# Antibody mutations against a ParE-like toxin domain

The target is a ParE-like toxin domain-containing protein from Acidithiobacillus caldus.

Target sequence: MCILPHAALRKKAENALLGIIRDGQPYTAFSGKRMGYDRRIISVPIGRGWRLLLKEREDKSKVVLSLLSHESYNRARPR

Starting Fv, with the heavy chain (HC) and light chain (LC) each numbered sequentially: VH: EVQLVESGGGLVQPGGSLRLSCAASGFNPNLSTVHWVRQAPGKGLEWVAATYVLFGFTTYADSVKGRFTISADTSKNTAYLQMNSLRAEDTAVYYCARSEGFFSLLILYWGQGTLVTVSS VL: DIQMTQSPSSLSASVGDRVTITCRASQSIDDYLAWYQQKPGKAPKLLIYSASTLQSGVPSRFSGSRSGTDFTLTISSLQPEDFATYYCQQYDDGVTFGQGTKVEIK

Modelled complex:
């Protein structure tokens, strides 16, 4: 992990996380999408430069993987 | 009621190492950011490090980057600060502090502090 | 890196005085500014967050305001228990404290 976003983006990330994990809202309500390289991974855009990554477990619960800048997100994509 | 208790302070020689602990009670460890904040004798507050406990993301002040490591053990509800290559200017009272929320940096709770003295 | 310049570094005042303490941020931090009170031998205590929102249990004589990158803590009528050191803290990008303002009995 490289750089944390500033407070407004951190608040957006927290709102998305709570909406999805605690409140059961669909990740698409936050413009999230499943990743092609691993369909269990959901990427939620946070502003223009950040992604919140979630992993869907077998029981359909979701857990936080990371909050990454676009630069870090592109480096973390599989080979 | 939230309580934070630091321990592990003491006297250490320059170049030495020390590990601070912060035991917490009264809050959900996954819903907080942990900070270490230090205060040199007679001086102001200086932020040292933070970890976002839920996914272990860490940040450090430039003055300690590469020498200090913050970590947390949620099963013990305890945070740590591993301090290596200590210098005289690291002498301070070290406070454990916590924010509420997954990503918040607003400090709400403080421990009472533990003194670290780095001296020959 | 965001620097917080706090002034004055100390002041002397009497009970009943209006006290004003200022912090200036080196860049925009929106309203992500908190004020803390610290008494000798004690940990800091949160007074104000979001620049102007009073923390629960804090007396109404404390108030905070913002003009651009300038932030002000005001104590409208100083009480004996208000003699302490005050710090601002930005929490927009990382965490940075001002250097503190010691409020002493005149």

All structures and effects on binding described here are computed, not measured.

## CDR-H2 and CDR-H3

The first candidate carries HC F57N, replacing a phenylalanine that rests against target Met1, Cys2 and Ile3. It is predicted to bind far better than the starting design and becomes the incumbent. HC Asn57 hydrogen-bonds to the backbones of target Cys2 and Leu67 and packs against Leu67. HC Tyr52 gains a hydrogen bond to the target Leu4 backbone and contact with Leu67, while HC Leu105 reaches target Ile3. The amide probably helps by bridging the target's N-terminal loop and a strand.

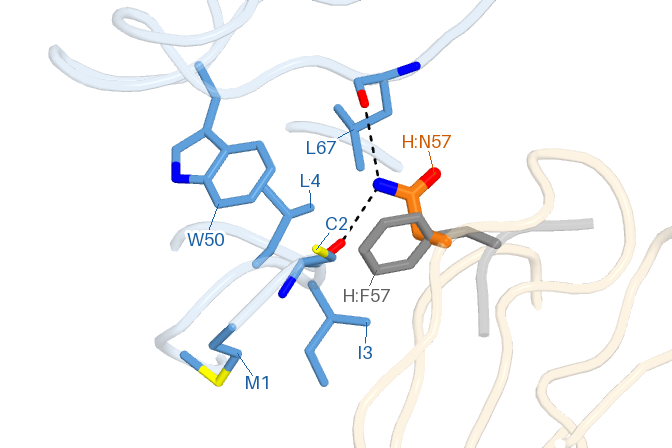
HC F57N, with the old side chain in gray, the new one in orange, and target residues including Cys2, Ile3, Leu4 and Leu67 in blue. Here and below, any dashes link polar atoms that lie close in one sampled model; some don't hold up in repeat predictions, and the text doesn't count them.

HC F103Y adds a hydroxyl to a ring that sits among target Leu4, Arg10, Ala13, Glu14, Leu17 and Leu67. The mutation is predicted to weaken binding greatly. No reliable pose emerges, but a plausible cause is that this largely nonpolar pocket lacks room for the hydroxyl.

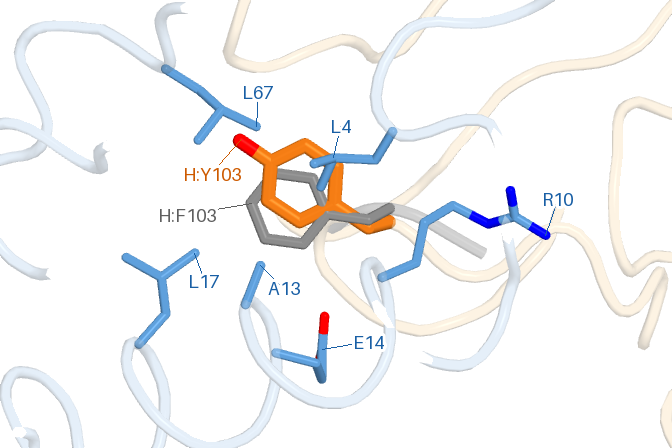
HC F103Y among target Leu4, Arg10, Ala13, Glu14, Leu17 and Leu67.

HC T58L changes a threonine that only grazes target Cys2 and Ile3. Predicted binding is about the same, so the incumbent stays. The leucine merely brushes target Met1, Cys2 and Ile3, which suggests a peripheral position.

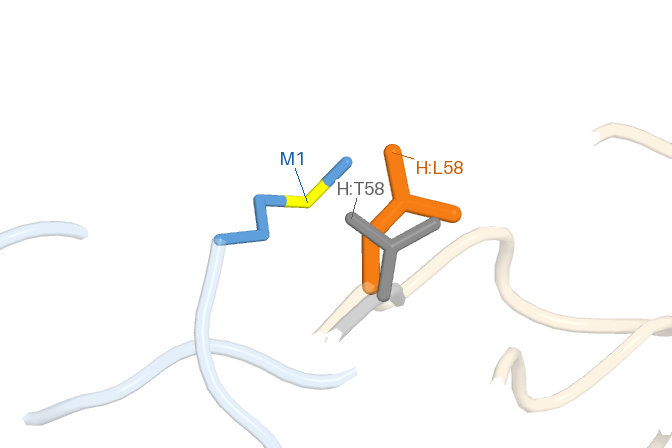
HC T58L beside target Met1.

HC L105Y replaces a leucine lying against target Ile3 and Arg10. This candidate comes out far behind in the prediction. Its binding geometry is uncertain, though the larger, rigid ring may not fit between the target's loop and helix.

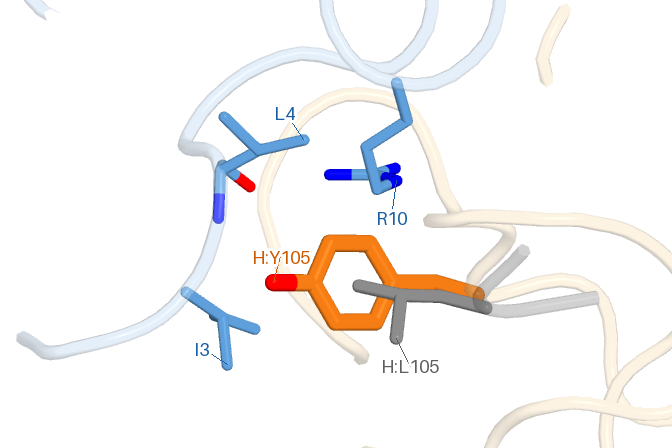
HC L105Y, overlaid on the incumbent's pose, with target Ile3, Leu4 and Arg10.

## CDR-L3 and the target's N-terminal loop

LC D93A+G94Y alters an aspartate that contacts target Pro5 and a glycine with no consistent target contact. The pair is predicted to strengthen binding and joins HC F57N in the incumbent. LC Tyr94 packs against target Ile3 and Pro5, whereas LC Ala93 only skims target Pro5 and His6. An aromatic ring covering nonpolar loop residues is a likely benefit, although neither mutation is tested alone.

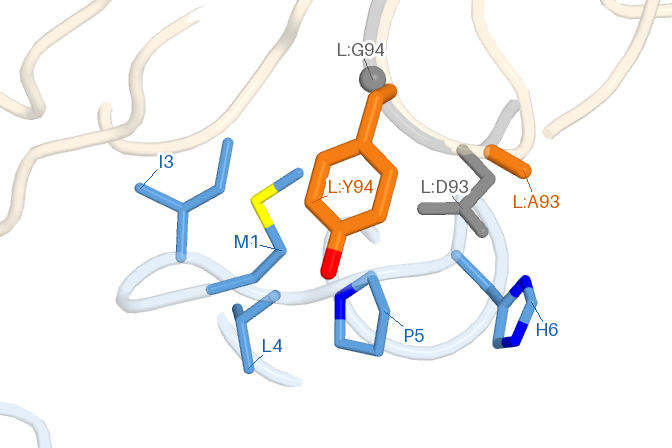
LC D93A+G94Y near target Ile3, Pro5 and His6.

## CDR-H3 and the neighboring loops

HC E100L removes the charge from a residue that makes no lasting contact with the target. The candidate is predicted to bind worse and is dropped. The leucine also lacks stable contact, and LC Asp92 gains packing against target Ala7, so the contacts do not explain the loss.

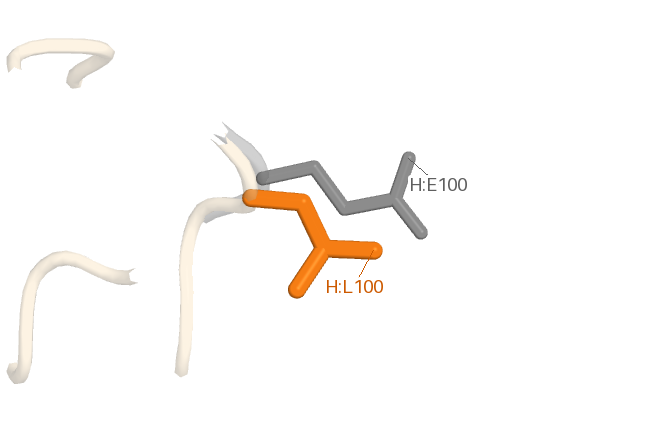
HC E100L, with no target residue close enough to draw.

The next candidate is HC F103L + LC D92W. HC Phe103 occupies the pocket between the target's helix, Leu4 and Leu67, while LC Asp92 hydrogen-bonds to target Ala7 and Arg10. The prediction puts this pair far behind the incumbent. HC Leu103 packs against only target Ala13 and Glu14, and HC Asn57 loses its packing with target Leu67. LC Trp92 keeps the main-chain hydrogen bonds and contacts target Ala7 and Ala8, but lacks the side-chain bond to Ala7. An underfilled pocket, the missing bond or both could be responsible.

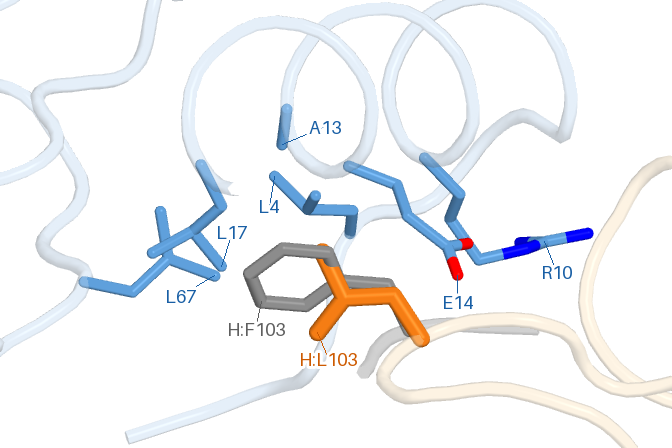
HC F103L with target Leu4, Arg10, Ala13, Glu14, Leu17 and Leu67.

HC T58M+F102Y changes the threonine at the edge of target Cys2 and Ile3, together with a phenylalanine lying on target Glu14, Leu17 and Leu18. The candidate comes out roughly level in the prediction and is not adopted. HC Met58 adds a main-chain hydrogen bond with target Met1, and HC Tyr102 retains the old packing and its backbone bond to target Glu14. This site appears to accommodate a hydroxyl.

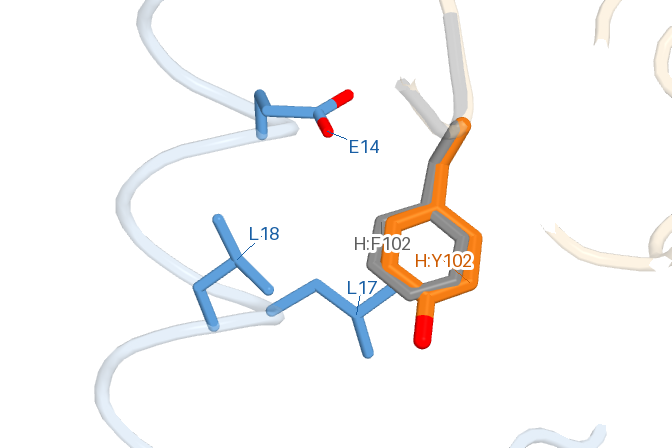
HC F102Y against target Glu14, Leu17 and Leu18.

LC A93I enlarges an alanine in marginal contact with target Pro5 and His6. Predicted binding is essentially unchanged, and the alanine stays. LC Tyr94 gains a main-chain hydrogen bond with target Pro5, but the isoleucine remains marginal, so its extra bulk probably buries little.

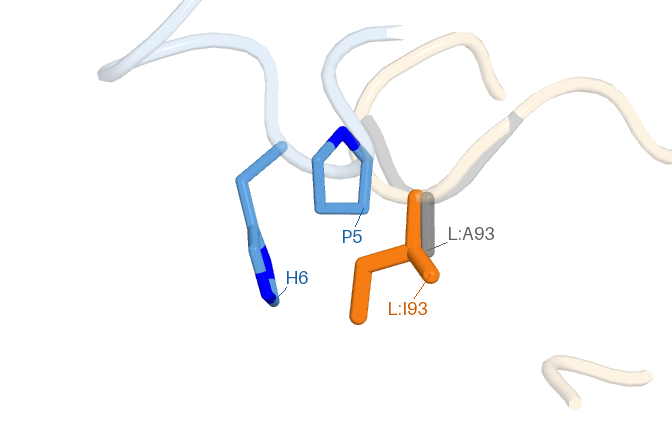
LC A93I beside target Pro5 and His6.

## HC contacts with the target's strands, loop and helix

HC F55N replaces a ring that contacts target Leu17, Leu52, Val64, Ser66 and Leu67. It is predicted to bind far worse. The asparagine only grazes target Val64, Ser66 and Leu67, and the packing of HC Asn57 shifts from target Leu67 to Cys2. A small amide seems unable to cover this mostly hydrophobic patch, even though the same substitution is favored at HC position 57, where it finds backbone partners.

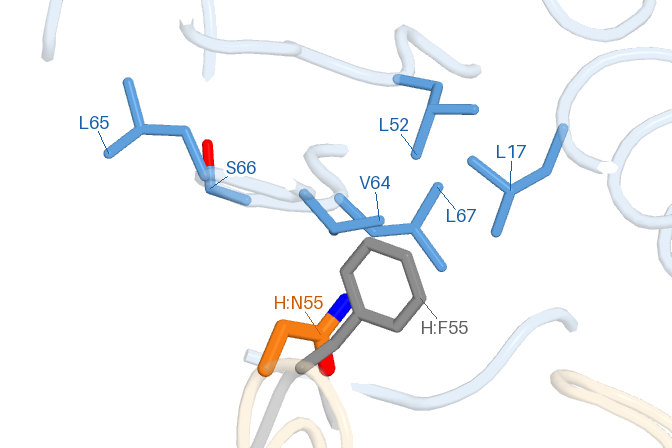
HC F55N facing target Leu17, Leu52, Val64, Ser66 and Leu67.

In HC T59I+L105D, both original residues touch target Ile3, and the leucine also meets target Arg10. Together the mutations are predicted to weaken binding sharply, and the complex cannot be placed with confidence. A carboxylate beside target Ile3 may be costly despite the nearby arginine, but its effect cannot be separated from that of HC T59I.

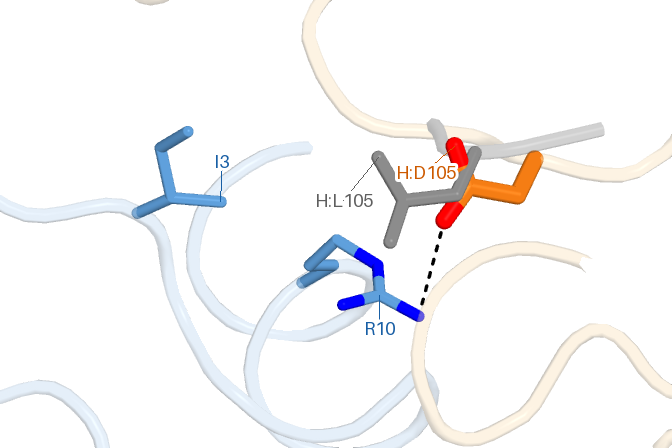
HC L105D with target Ile3 and Arg10.

HC Y52S shortens a tyrosine that packs against target Ile3 and Leu67 and hydrogen-bonds to the Leu4 backbone. The candidate falls far behind in the prediction. Serine scarcely reaches target Ile3, HC Phe55 loses target Leu17, and HC Asn57 loses its hold on target Leu67. New packing appears elsewhere, at target Cys2 and Ala7, but the losses suggest that the tyrosine also supports its CDR-H2 neighbors.

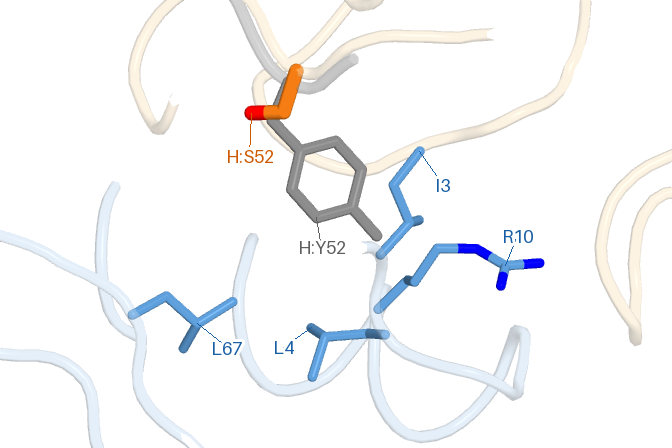
HC Y52S near target Ile3, Leu4, Arg10 and Leu67.

HC F102L+F103Y changes adjacent rings on the target's helix, the first against target Glu14, Leu17 and Leu18 and the second in the pocket beside Ala13. Binding is predicted to be much worse, with no dependable pose. HC F103Y is already strongly disfavored alone and could account for this, leaving the effect of HC F102L unknown.

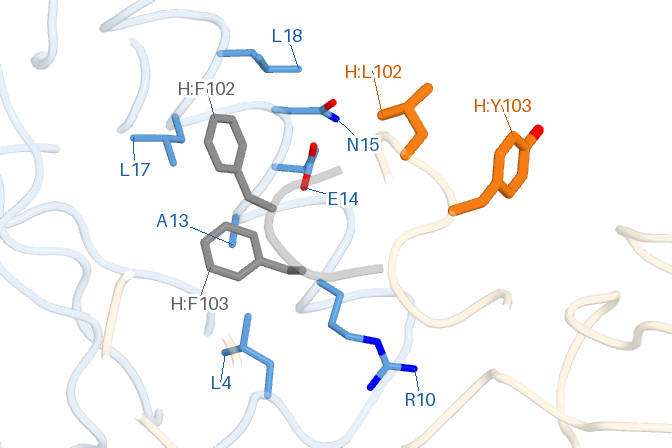
HC F102L+F103Y, overlaid on the incumbent's pose, near target Arg10, Ala13, Glu14, Leu17 and Leu18.

## Contacts around the start of the target's helix

LC D92T replaces an aspartate whose side chain hydrogen-bonds to the target Ala7 backbone, and whose main chain bonds to target Ala7 and Arg10. The mutation is predicted to weaken binding greatly. No trustworthy pose is available. A carboxylate suits the exposed backbone amides at the start of a helix, and the shorter, neutral threonine may be a poor substitute.

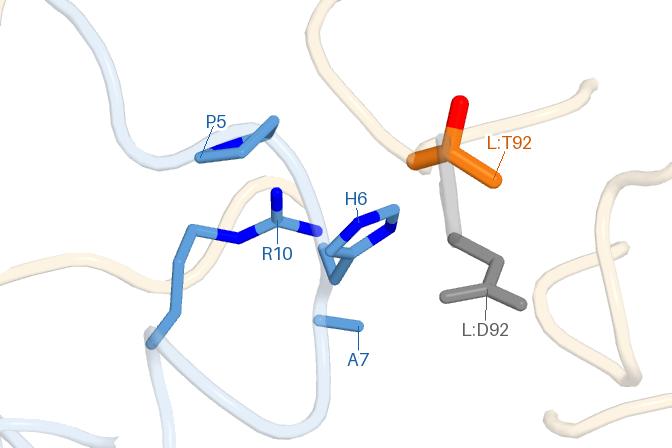
LC D92T with target Pro5, His6, Ala7 and Arg10.

LC Y32R exchanges a tyrosine resting on target Ala7 for arginine. This candidate comes out behind in the prediction. The arginine still contacts target Ala7, but LC Asp92 loses its side-chain hydrogen bond there, suggesting that the ring helps position the aspartate.

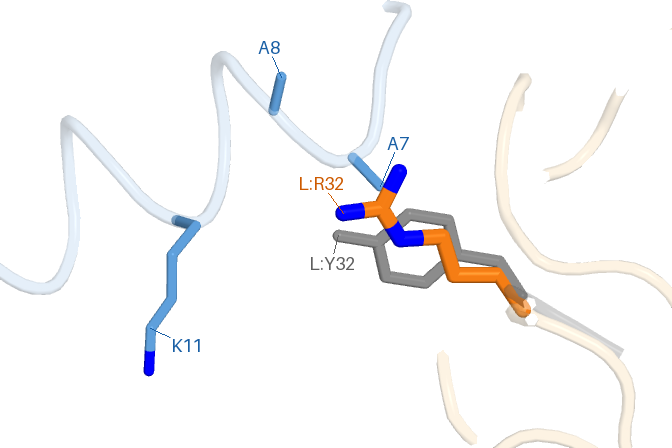
LC Y32R beside target Ala7, Ala8 and Lys11.

LC Y32D+Y94L replaces the tyrosine on target Ala7 and the one spanning target Ile3 and Pro5. The pair is predicted to bind far worse. LC Asp32 hardly reaches target Ala7, and LC Leu94 keeps target Ile3 but loses Pro5. Reduced nonpolar coverage at either site could contribute.

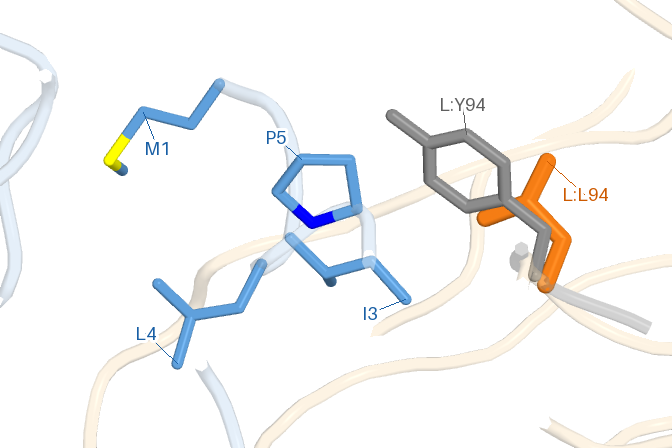
LC Y94L near target Met1, Ile3, Leu4 and Pro5.

HC Y52F + LC Y91W alters the HC tyrosine that touches target Ile3 and Leu67 and bonds to Leu4, along with an LC tyrosine whose backbone bonds to target Arg10. The candidate comes out far behind in the prediction. HC Phe52 packs against target Ile3 and Arg10, without the Leu4 bond or Leu67 contact. LC Trp91 keeps its backbone bond to target Arg10, and HC Phe103 gains one. The missing hydroxyl is a plausible cause, but the bulkier tryptophan may also matter.

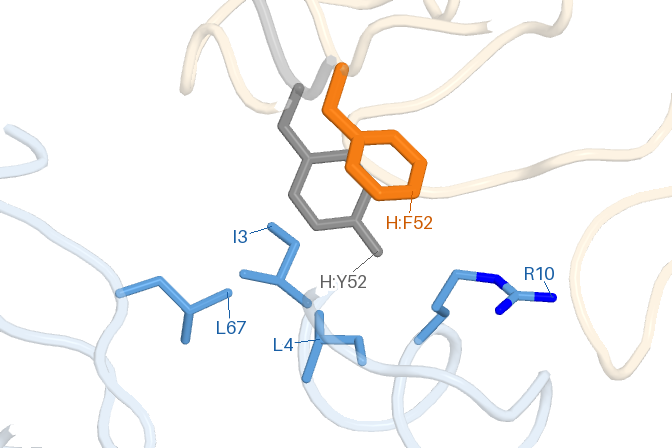
HC Y52F with target Ile3, Leu4, Arg10 and Leu67.

## The whole interface

The best design is HC F57N + LC D93A+G94Y. It is predicted to bind far better than the starting Fv, and its interface is modelled with confidence.

Final sequence: VH: EVQLVESGGGLVQPGGSLRLSCAASGFNPNLSTVHWVRQAPGKGLEWVAATYVLFGNTTYADSVKGRFTISADTSKNTAYLQMNSLRAEDTAVYYCARSEGFFSLLILYWGQGTLVTVSS VL: DIQMTQSPSSLSASVGDRVTITCRASQSIDDYLAWYQQKPGKAPKLLIYSASTLQSGVPSRFSGSRSGTDFTLTISSLQPEDFATYYCQQYDAYVTFGQGTKVEIK

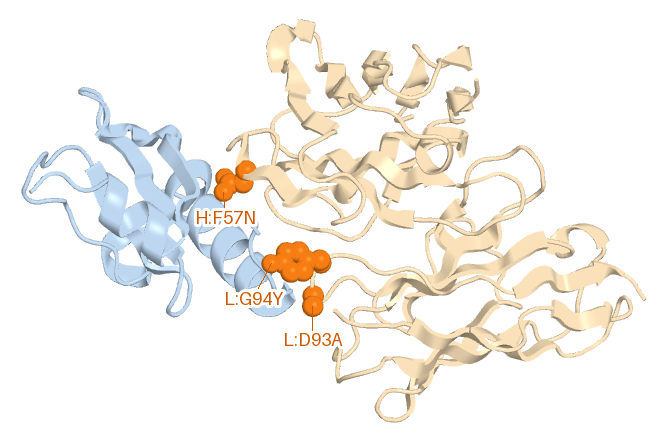
The final complex, with the target in pale blue, the binder in pale orange and the side chains that differ from the start as orange spheres.

The predictions favor nonpolar coverage of the target's helix and strands: HC Phe55 over target Leu52, Val64 and Leu67, HC Phe103 in the pocket beside target Ala13, and phenylalanine or tyrosine at HC position 102. They also favor HC Leu105 against target Ile3 and Arg10, LC Tyr32 on target Ala7 and, on evidence from paired mutations, LC Tyr94 across target Ile3 and Pro5.

Polar side chains are favored where they reach the target's backbone: HC Asn57 at target Cys2 and Leu67, HC Tyr52 at target Leu4, and LC Asp92 at target Ala7.

The predictions argue against small polar residues at HC positions 52 and 55, tyrosine at HC positions 103 and 105, leucine at HC position 100, arginine at LC position 32 and threonine at LC position 92. Larger nonpolar side chains at the peripheral HC position 58 and LC position 93 bring no clear predicted gain.